Scientist: The target is the central Cas2-like domain of a bacterial PaaX-like transcriptional repressor: MTLRLTKSGERKVFEIYVNDLKINKPKEWDKNWRILIFDIPVKLNSARTALRRKVKDLGFYQFQGSVWFYPYPCEDEILTIAEFFKVSEYIEVITANKILHEEELRKYFKL

The starting design is a 72-residue minibinder: MKVTTKIEYLSNGKAEVTVILKKKSGNSLEDIYILVKRVMYVKDEKSEKKIKRYAKMKKNMLKFLAKLILPN

Folding the sequences together gives this model.
Amino acid sequence: MTLRLTKSGERKVFEIYVNDLKINKPKEWDKNWRILIFDIPVKLNSARTALRRKVKDLGFYQFQGSVWFYPYPCEDEILTIAEFFKVSEYIEVITANKILHEEELRKYFKL
Amino acid sequence: MKVTTKIEYLSNGKAEVTVILKKKSGNSLEDIYILVKRVMYVKDEKSEKKIKRYAKMKKNMLKFLAKLILPN
């Protein structure tokens, strides 16, 4: 006998997974920065608000409204969250080896 | 400031598309770079047009972002 979830059951399991999702923090920082950029249209404002809340709770630093910084690898986690909120096409995770205000950001992230 | 696109075709019918902006540093130990990656399906000729469109859009995005977040 094989148990199979309904579509609503699959979405509920996905919601629980996303709610508990955490980003792994490696012991050593690779000295790269991750920049999360999203440009979610106003018609999806509820998804945008929920995404911003989750990103803030994960500990991202907000540089501007839709530009956020993080020091650790996080693309898989962010894309999973974006998929849950159905906004994946409006989100990018960018990697940079240098950024402005790096000293302030290192202090913020205790690096 | 130079922006390039790298496409790596994977064995499972997908391609990893990387768009990279590099900027020379006054300190020559390491160039400054920003990059974005996306894995895209490569199933037909329409897929190749989508990859080129993605790369062009991200090239413009990285140029704008570089002015905003990278040191001079």

Where do they meet?

Colleague: Nothing here is measured in a lab; structures and outcomes are both computed. The binder's third strand pairs with the target's backbone at Thr95 and Asn97. Its helix covers a hydrophobic patch formed by target Ile35, Ile37, Phe63, Phe69 and Ile94, while binder Arg38 and Lys58 form salt bridges with target Glu92.

Scientist: What happens with the binder substitutions Tyr33 to Thr, Ile34 to Leu and Lys37 to Arg?

Colleague: Tyr33 hydrogen-bonds to target Asn32 and Asn97, Ile34 rests on target Ala96, and Lys37 grazes target Glu75. The candidate is computed to be favorable and becomes the parent, the design that further substitutions build on. Thr33 keeps the backbone bonds, Leu34 also reaches target Ile94, and binder Tyr54 settles against target Glu92. Better packing may explain the gain, though no substitution is isolated.

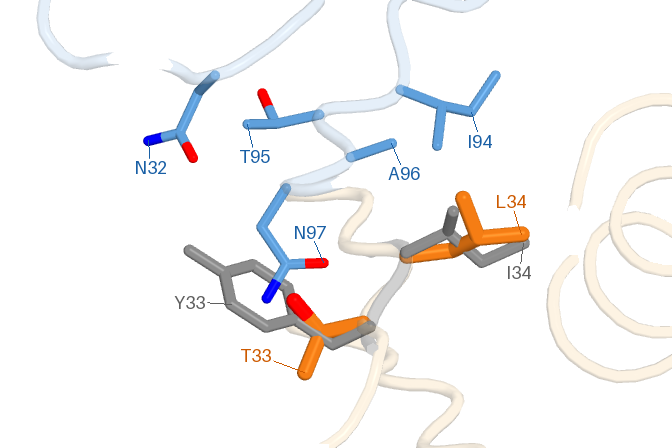
Tyr33 to Thr and Ile34 to Leu near target Asn32 and Ile94 through Asn97, with old side chains gray, new ones orange and target residues blue. Only one of the repeated predictions is pictured each time, with dashes for its possible hydrogen bonds; some don't hold up in repeat predictions, and the text doesn't count them.

Scientist: And Glu30 to Asp, Leu34 to Gln and Tyr54 to Phe?

Colleague: Glu30 brushes target Asn97, Leu34 covers target Ile94 and Ala96, and Tyr54 hydrogen-bonds to target Glu92. This is computed to be strongly unfavorable. No reliable complex emerges, perhaps because polar glutamine suits that nonpolar surface poorly.

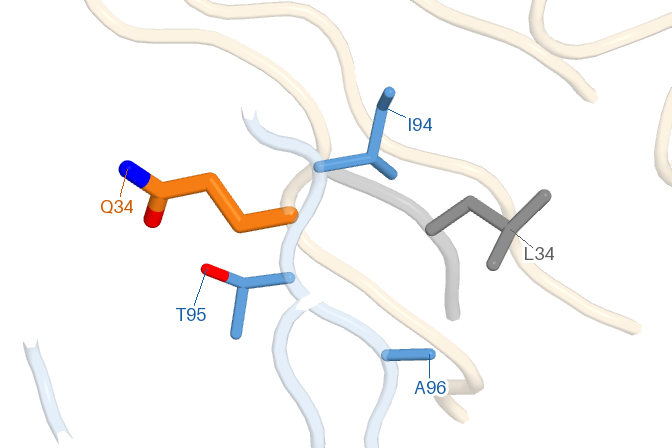
Leu34 to Gln, laid onto the parent's pose beside target Ile94, Thr95 and Ala96.

Scientist: What about Arg38 to His, Tyr54 to Arg and Pro71 to Phe?

Colleague: Arg38 and Tyr54 both engage target Glu92, and Pro71 lies against target Lys98 and Ile99. The combination is computed to be highly unfavorable. The binder cannot be placed with confidence, so blaming the loss of Arg38's salt bridge is only an inference.

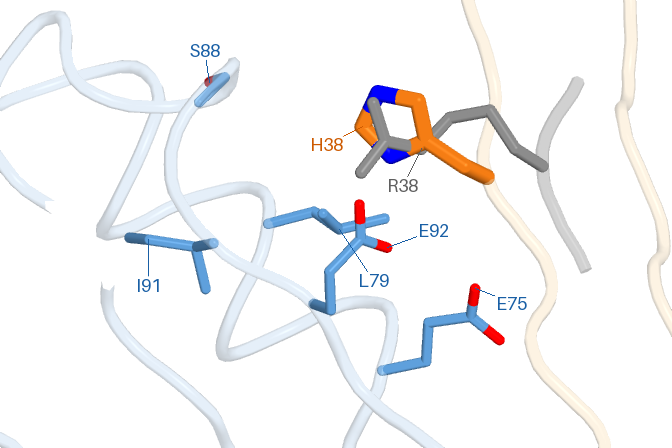
Arg38 to His near target Leu79, Ser88, Ile91 and Glu92.

Scientist: How do Ile32 to Tyr, Val36 to Asn and Leu68 to His fare?

Colleague: Ile32 touches target Lys98, Val36 target Glu92, and Leu68 target Phe63 and Gln64. They are computed to be unfavorable together. Asn36 adds hydrogen bonds to target Glu92 and Val93, but His68 leaves leucine's partners. Lost packing probably outweighs the new bonds.

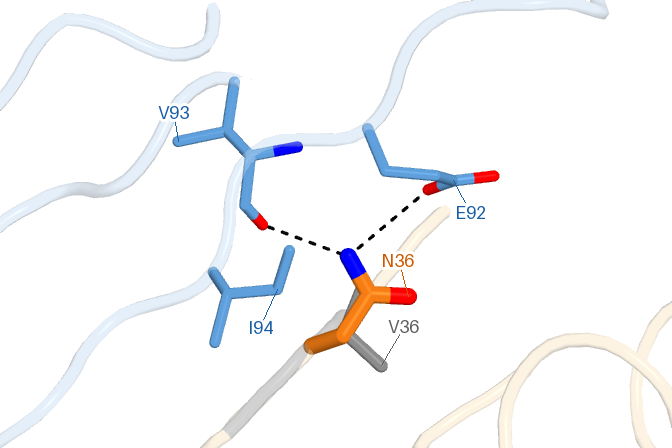
Val36 to Asn beside target Glu92, Val93 and Ile94.

Scientist: Leu34 to Val, Leu35 to Tyr and Arg38 to His?

Colleague: Leu34 spans target Ile94 and Ala96, Leu35 pairs with target Thr95 through the backbone, and Arg38 bonds to target Ile91 and Glu92. This candidate is computed to be unfavorable. The shorter Val34 reaches only target Ala96, and His38 holds no lasting contact. Tyr35's added packing apparently cannot compensate.

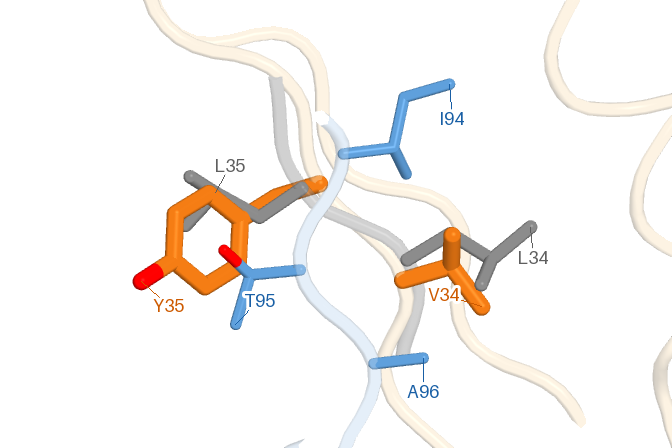
Leu34 to Val and Leu35 to Tyr along target Ile94, Thr95 and Ala96.

Scientist: What of Asp31 to Glu, Leu68 to Met and Leu70 to Arg?

Colleague: Asp31's backbone bonds to target Asn97, Leu68 meets target Phe63 and Gln64, and Leu70 meets target Ile99. The set is computed to be very unfavorable, with no dependable pose. Disturbed packing around the end of the helix is one possible cause.

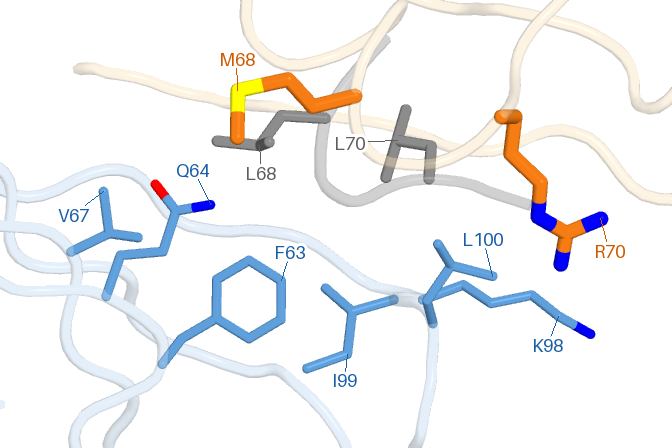
Leu68 to Met and Leu70 to Arg, overlaid on the parent's pose near target Phe63, Gln64 and Ile99.

Scientist: And Asn27 to Ile, Tyr54 to Ile and Ile69 to Val?

Colleague: Asn27 has no stable partner, Tyr54 bonds to target Glu92, and Ile69 sits against target Ile35, Phe69 and Ile99. The result is computed to be about neutral, so the parent stays. Ile54 loses contact, while Val69 touches target Phe63 and Phe69. Tyr54's hydrogen bond seems dispensable here.

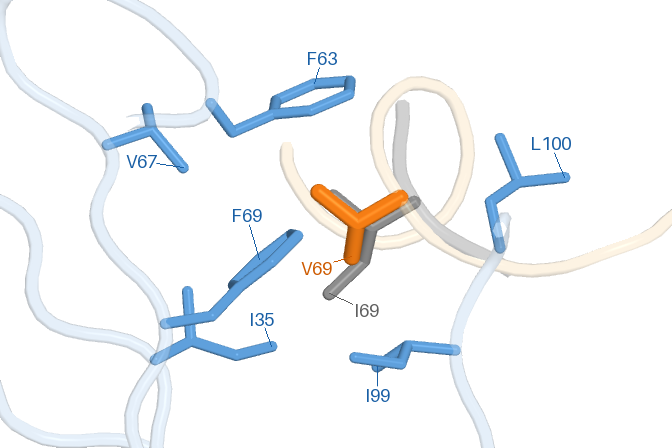
Ile69 to Val among target Ile35, Phe63, Phe69 and Ile99.

Scientist: How about Leu35 to Met, Arg38 to Asp and Pro71 to Leu?

Colleague: Leu35 pairs with target Thr95, Arg38 bridges to target Glu92, and Pro71 touches target Lys98 and Ile99. This is computed to be strongly unfavorable, and no convincing complex forms. Aspartate would plausibly repel the glutamate that arginine attracts.

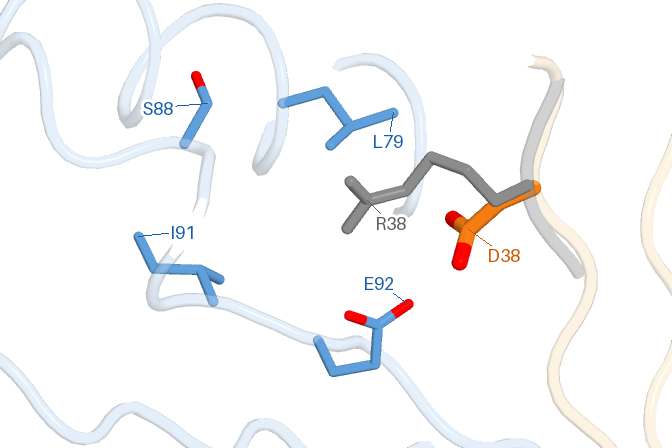
Arg38 to Asp, placed on the parent's pose near target Leu79, Ser88, Ile91 and Glu92.

Scientist: Leu35 to Ile, Leu62 to Lys and Leu65 to Gln?

Colleague: Leu35 pairs with target Thr95. Both helix leucines cover target Ile94, and Leu65 also reaches target Ile35 and Ile37. The candidate is computed to be highly unfavorable. Strand pairing survives and polar contacts appear elsewhere, but binder positions 61, 62 and 65 all leave the hydrophobic patch, probably because lysine and glutamine are costly to bury.

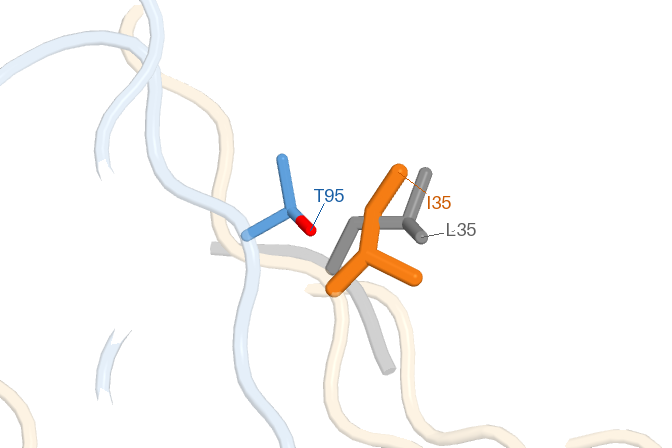
Leu35 to Ile beside target Thr95.

Scientist: What comes of Met61 to Tyr, Leu65 to Phe and Ile69 to Leu?

Colleague: Met61 lies on target Glu92 and Ile94, Leu65 on the patch's three isoleucines, and Ile69 on target Ile35, Phe69 and Ile99. The change is computed to be unfavorable. Phe65 loses target Ile35, Leu69 loses target Ile99, and binder Leu68 slips off its partners. Shape seems to matter alongside hydrophobicity.

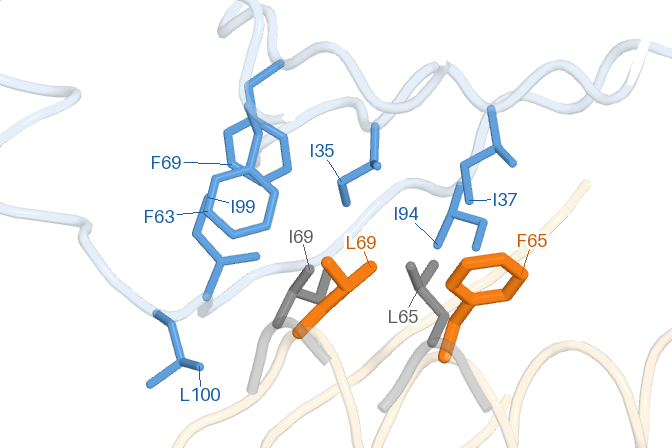
Ile69 to Leu and Leu65 to Phe near target Ile35, Ile37, Phe69 and Ile94.

Scientist: And Asp31 to Ser, Leu34 to Val and Leu68 to Asp?

Colleague: Asp31 bonds to target Asn97, Leu34 covers target Ile94 and Ala96, and Leu68 meets target Phe63 and Gln64. This is computed to be very unfavorable. Ser31 keeps the backbone bond, but Val34 and binder Leu65 lose target Ile94. Asp68 leaves the target's aromatic ring, likely a poor neighbor for a carboxylate.

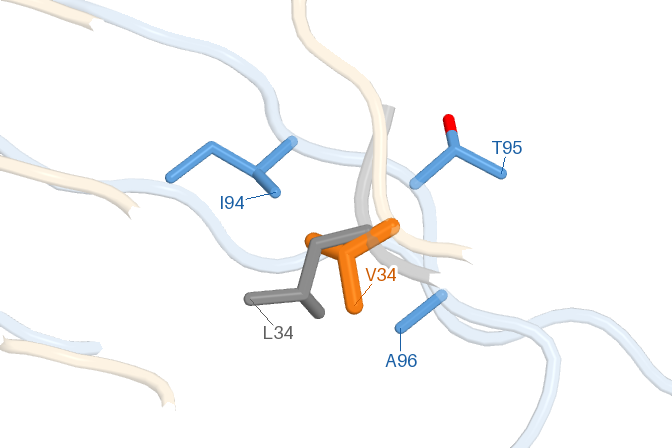
Leu34 to Val beside target Ile94, Thr95 and Ala96.

Scientist: What about Leu35 to Met, Ile69 to Lys and Pro71 to Ile?

Colleague: Leu35 pairs with target Thr95, Ile69 nestles into the patch, and Pro71 rests on target Lys98 and Ile99. The set is computed to be strongly unfavorable, leaving the binder's placement uncertain. Lysine's charge among hydrophobic residues is a likely contributor.

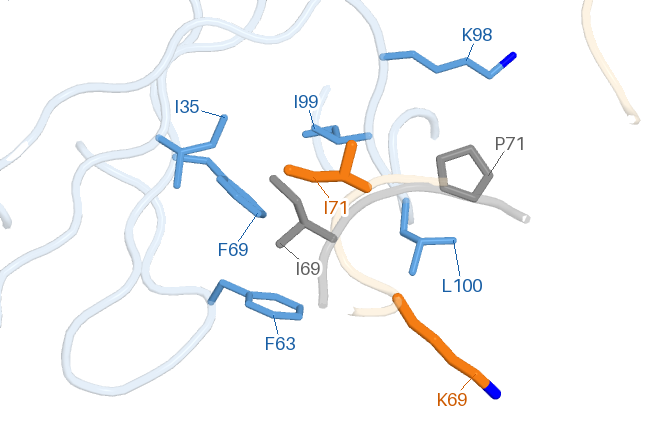
Ile69 to Lys and Pro71 to Ile, laid onto the parent's pose near target Ile35, Phe69, Lys98 and Ile99.

Scientist: Asn12 to Gly, Ile32 to Gln and Tyr54 to Arg?

Colleague: Asn12 makes no lasting contact, Ile32 touches target Lys98, and Tyr54 bonds to target Glu92. This candidate is computed to be favorable and becomes the parent. Gln32 keeps its partner, and Arg54 forms a salt bridge with target Glu89, which may outweigh some packing lost at binder positions 68 to 70. Arg54's earlier poor showing thus probably reflects the substitutions accompanying it.

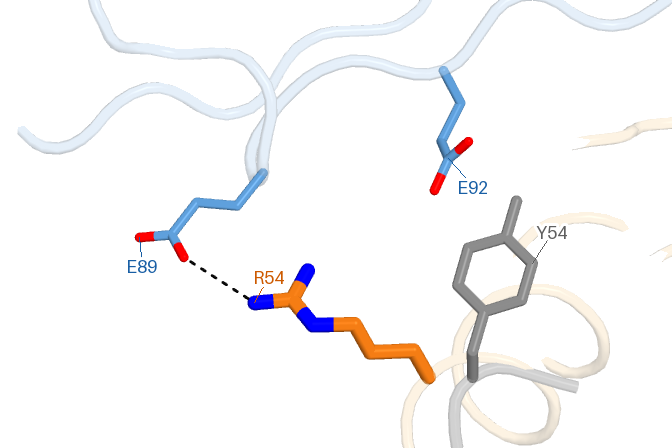
Tyr54 to Arg near target Glu89 and Glu92.

Scientist: How do Glu30 to Ser, Gln32 to Ser and Met61 to His fare?

Colleague: Glu30 bonds to target Asn97, Gln32 touches target Lys98, and Met61 covers target Ile37, Glu92 and Ile94. They are computed to be roughly neutral, and the parent is kept. His61 loses both isoleucines, perhaps offset by new hydrogen bonds from binder Ser28 and Ser30 to target Lys98.

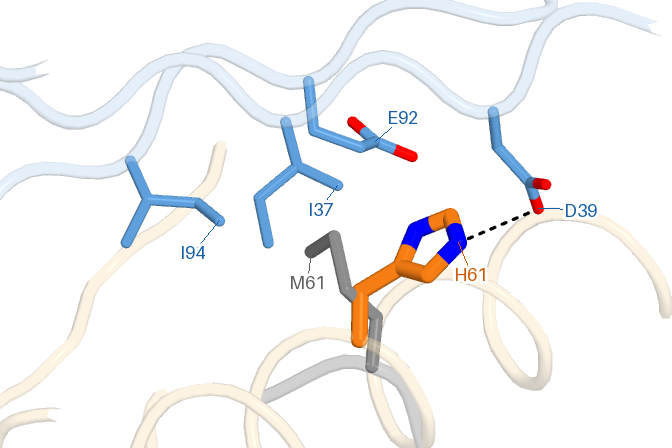
Met61 to His near target Ile37, Asp39, Glu92 and Ile94.

Scientist: And Thr33 to Lys, Arg54 to Ile and Ile69 to Leu?

Colleague: Thr33 pairs with target Asn97, Arg54 bridges to target Glu89, and Ile69 contacts target Ile35 and Phe69. The combination is computed to be highly unfavorable. Lys33 and Leu69 preserve those contacts, but the salt bridge disappears and binder Lys58, Met61 and Leu65 each lose some packing. Both losses may contribute.

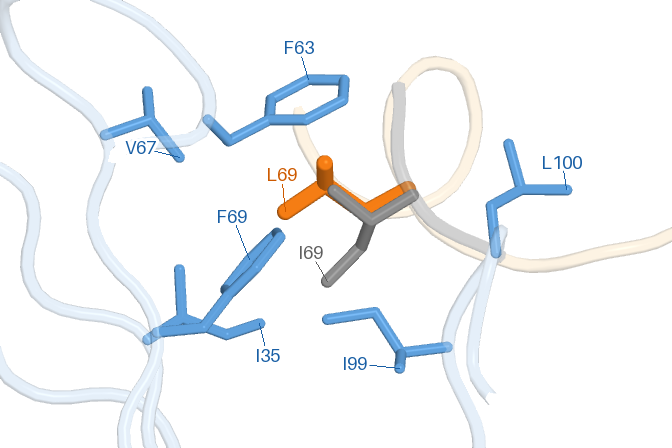
Ile69 to Leu among target Ile35, Phe63, Phe69 and Leu100.

Scientist: Leu34 to Phe, Arg38 to Met and Ile69 to Met?

Colleague: Leu34 and Ile69 both touch the patch, while Arg38 now engages target Leu79, Ser88, Ile91 and Glu92. This is computed to be very unfavorable, with no trustworthy pose. Methionine cannot reproduce arginine's polar bonds, which may be part of the reason.

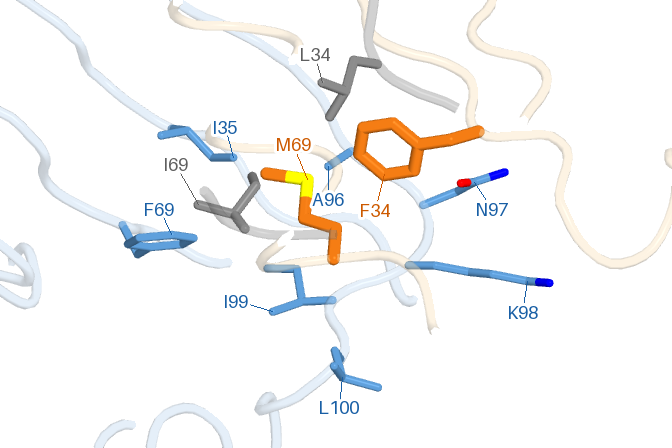
Ile69 to Met and Leu34 to Phe near target Ile35, Phe69 and Ala96 through Leu100.

Scientist: What of Asp31 to His, Arg38 to Phe and Lys58 to Arg?

Colleague: Asp31 bonds to target Asn97, and both basic residues pair with target Glu92. The candidate is computed to be unfavorable. His31 keeps the backbone bond and Arg58 the salt bridge, but Phe38 finds no stable partner, making it the likeliest cause.

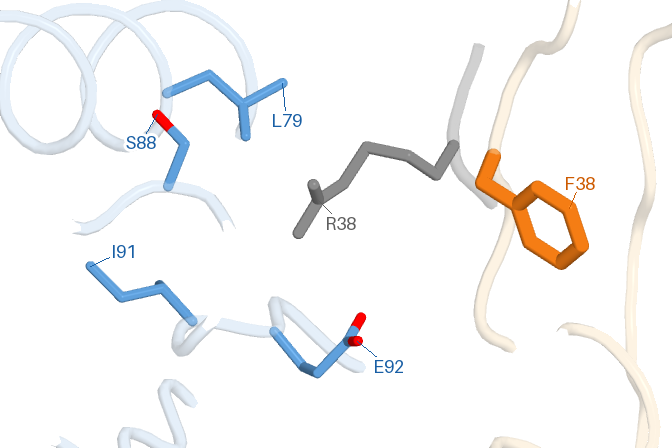
Arg38 to Phe near target Leu79, Ser88, Ile91 and Glu92.

Scientist: And Asp31 to Thr, Val36 to Trp and Met61 to Tyr?

Colleague: Asp31 bonds to target Asn97, while Val36 and Met61 share target Ile94. The set is computed to be strongly unfavorable. Trp36 adds a hydrogen bond to target Glu92, but Tyr61 retains only target Ile37, and binder Arg38, Lys58 and Leu65 lose contacts. The bulky rings may crowd the interface.

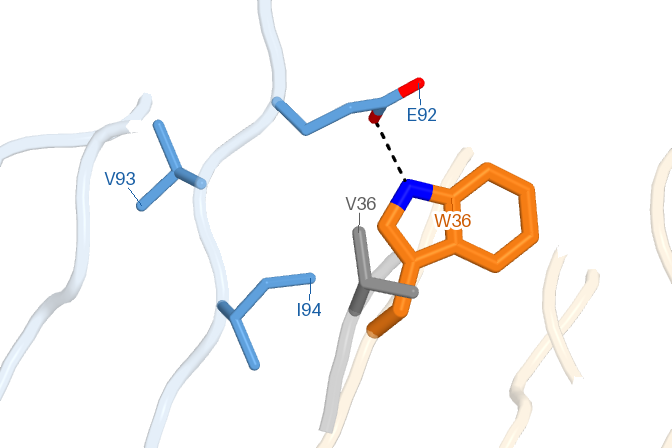
Val36 to Trp beside target Glu92, Val93 and Ile94.

Scientist: Which design comes out best?

Colleague: The one carrying Asn12 to Gly, Ile32 to Gln, Tyr33 to Thr, Ile34 to Leu, Lys37 to Arg and Tyr54 to Arg. It is computed to be far more favorable than the start, with a confidently predicted interface. Its sequence is: MKVTTKIEYLSGGKAEVTVILKKKSGNSLEDQTLLVRRVMYVKDEKSEKKIKRRAKMKKNMLKFLAKLILPN

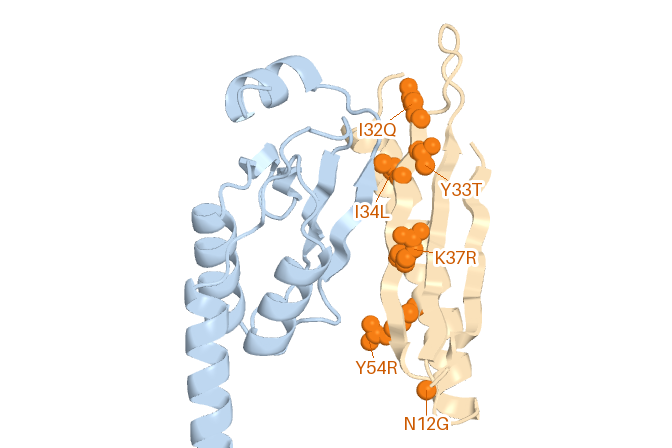
The final complex, with the target pale blue, the binder pale orange and side chains that differ from the start as orange spheres.

Scientist: So what does this target want from a binder?

Colleague: The predictions favor a strand whose backbone at positions 33 and 35 pairs with target Asn97 and Thr95, with leucine at 34 and a compact valine at 36 over target Ile94. They favor nonaromatic hydrophobic residues on the helix, namely Met61, Leu62, Leu65, Leu68 and Ile69, to cover the patch. Alongside it, they favor positive charges: Arg38 and Lys58 for target Glu92, and Arg54 for target Glu89.

Because the substitutions come in groups, each preference is an inference. Still, the predictions argue against replacing Arg38, shortening Leu34, putting charged or polar side chains at 62, 65, 68 or 69, or introducing large aromatic rings at 36, 61 or 65.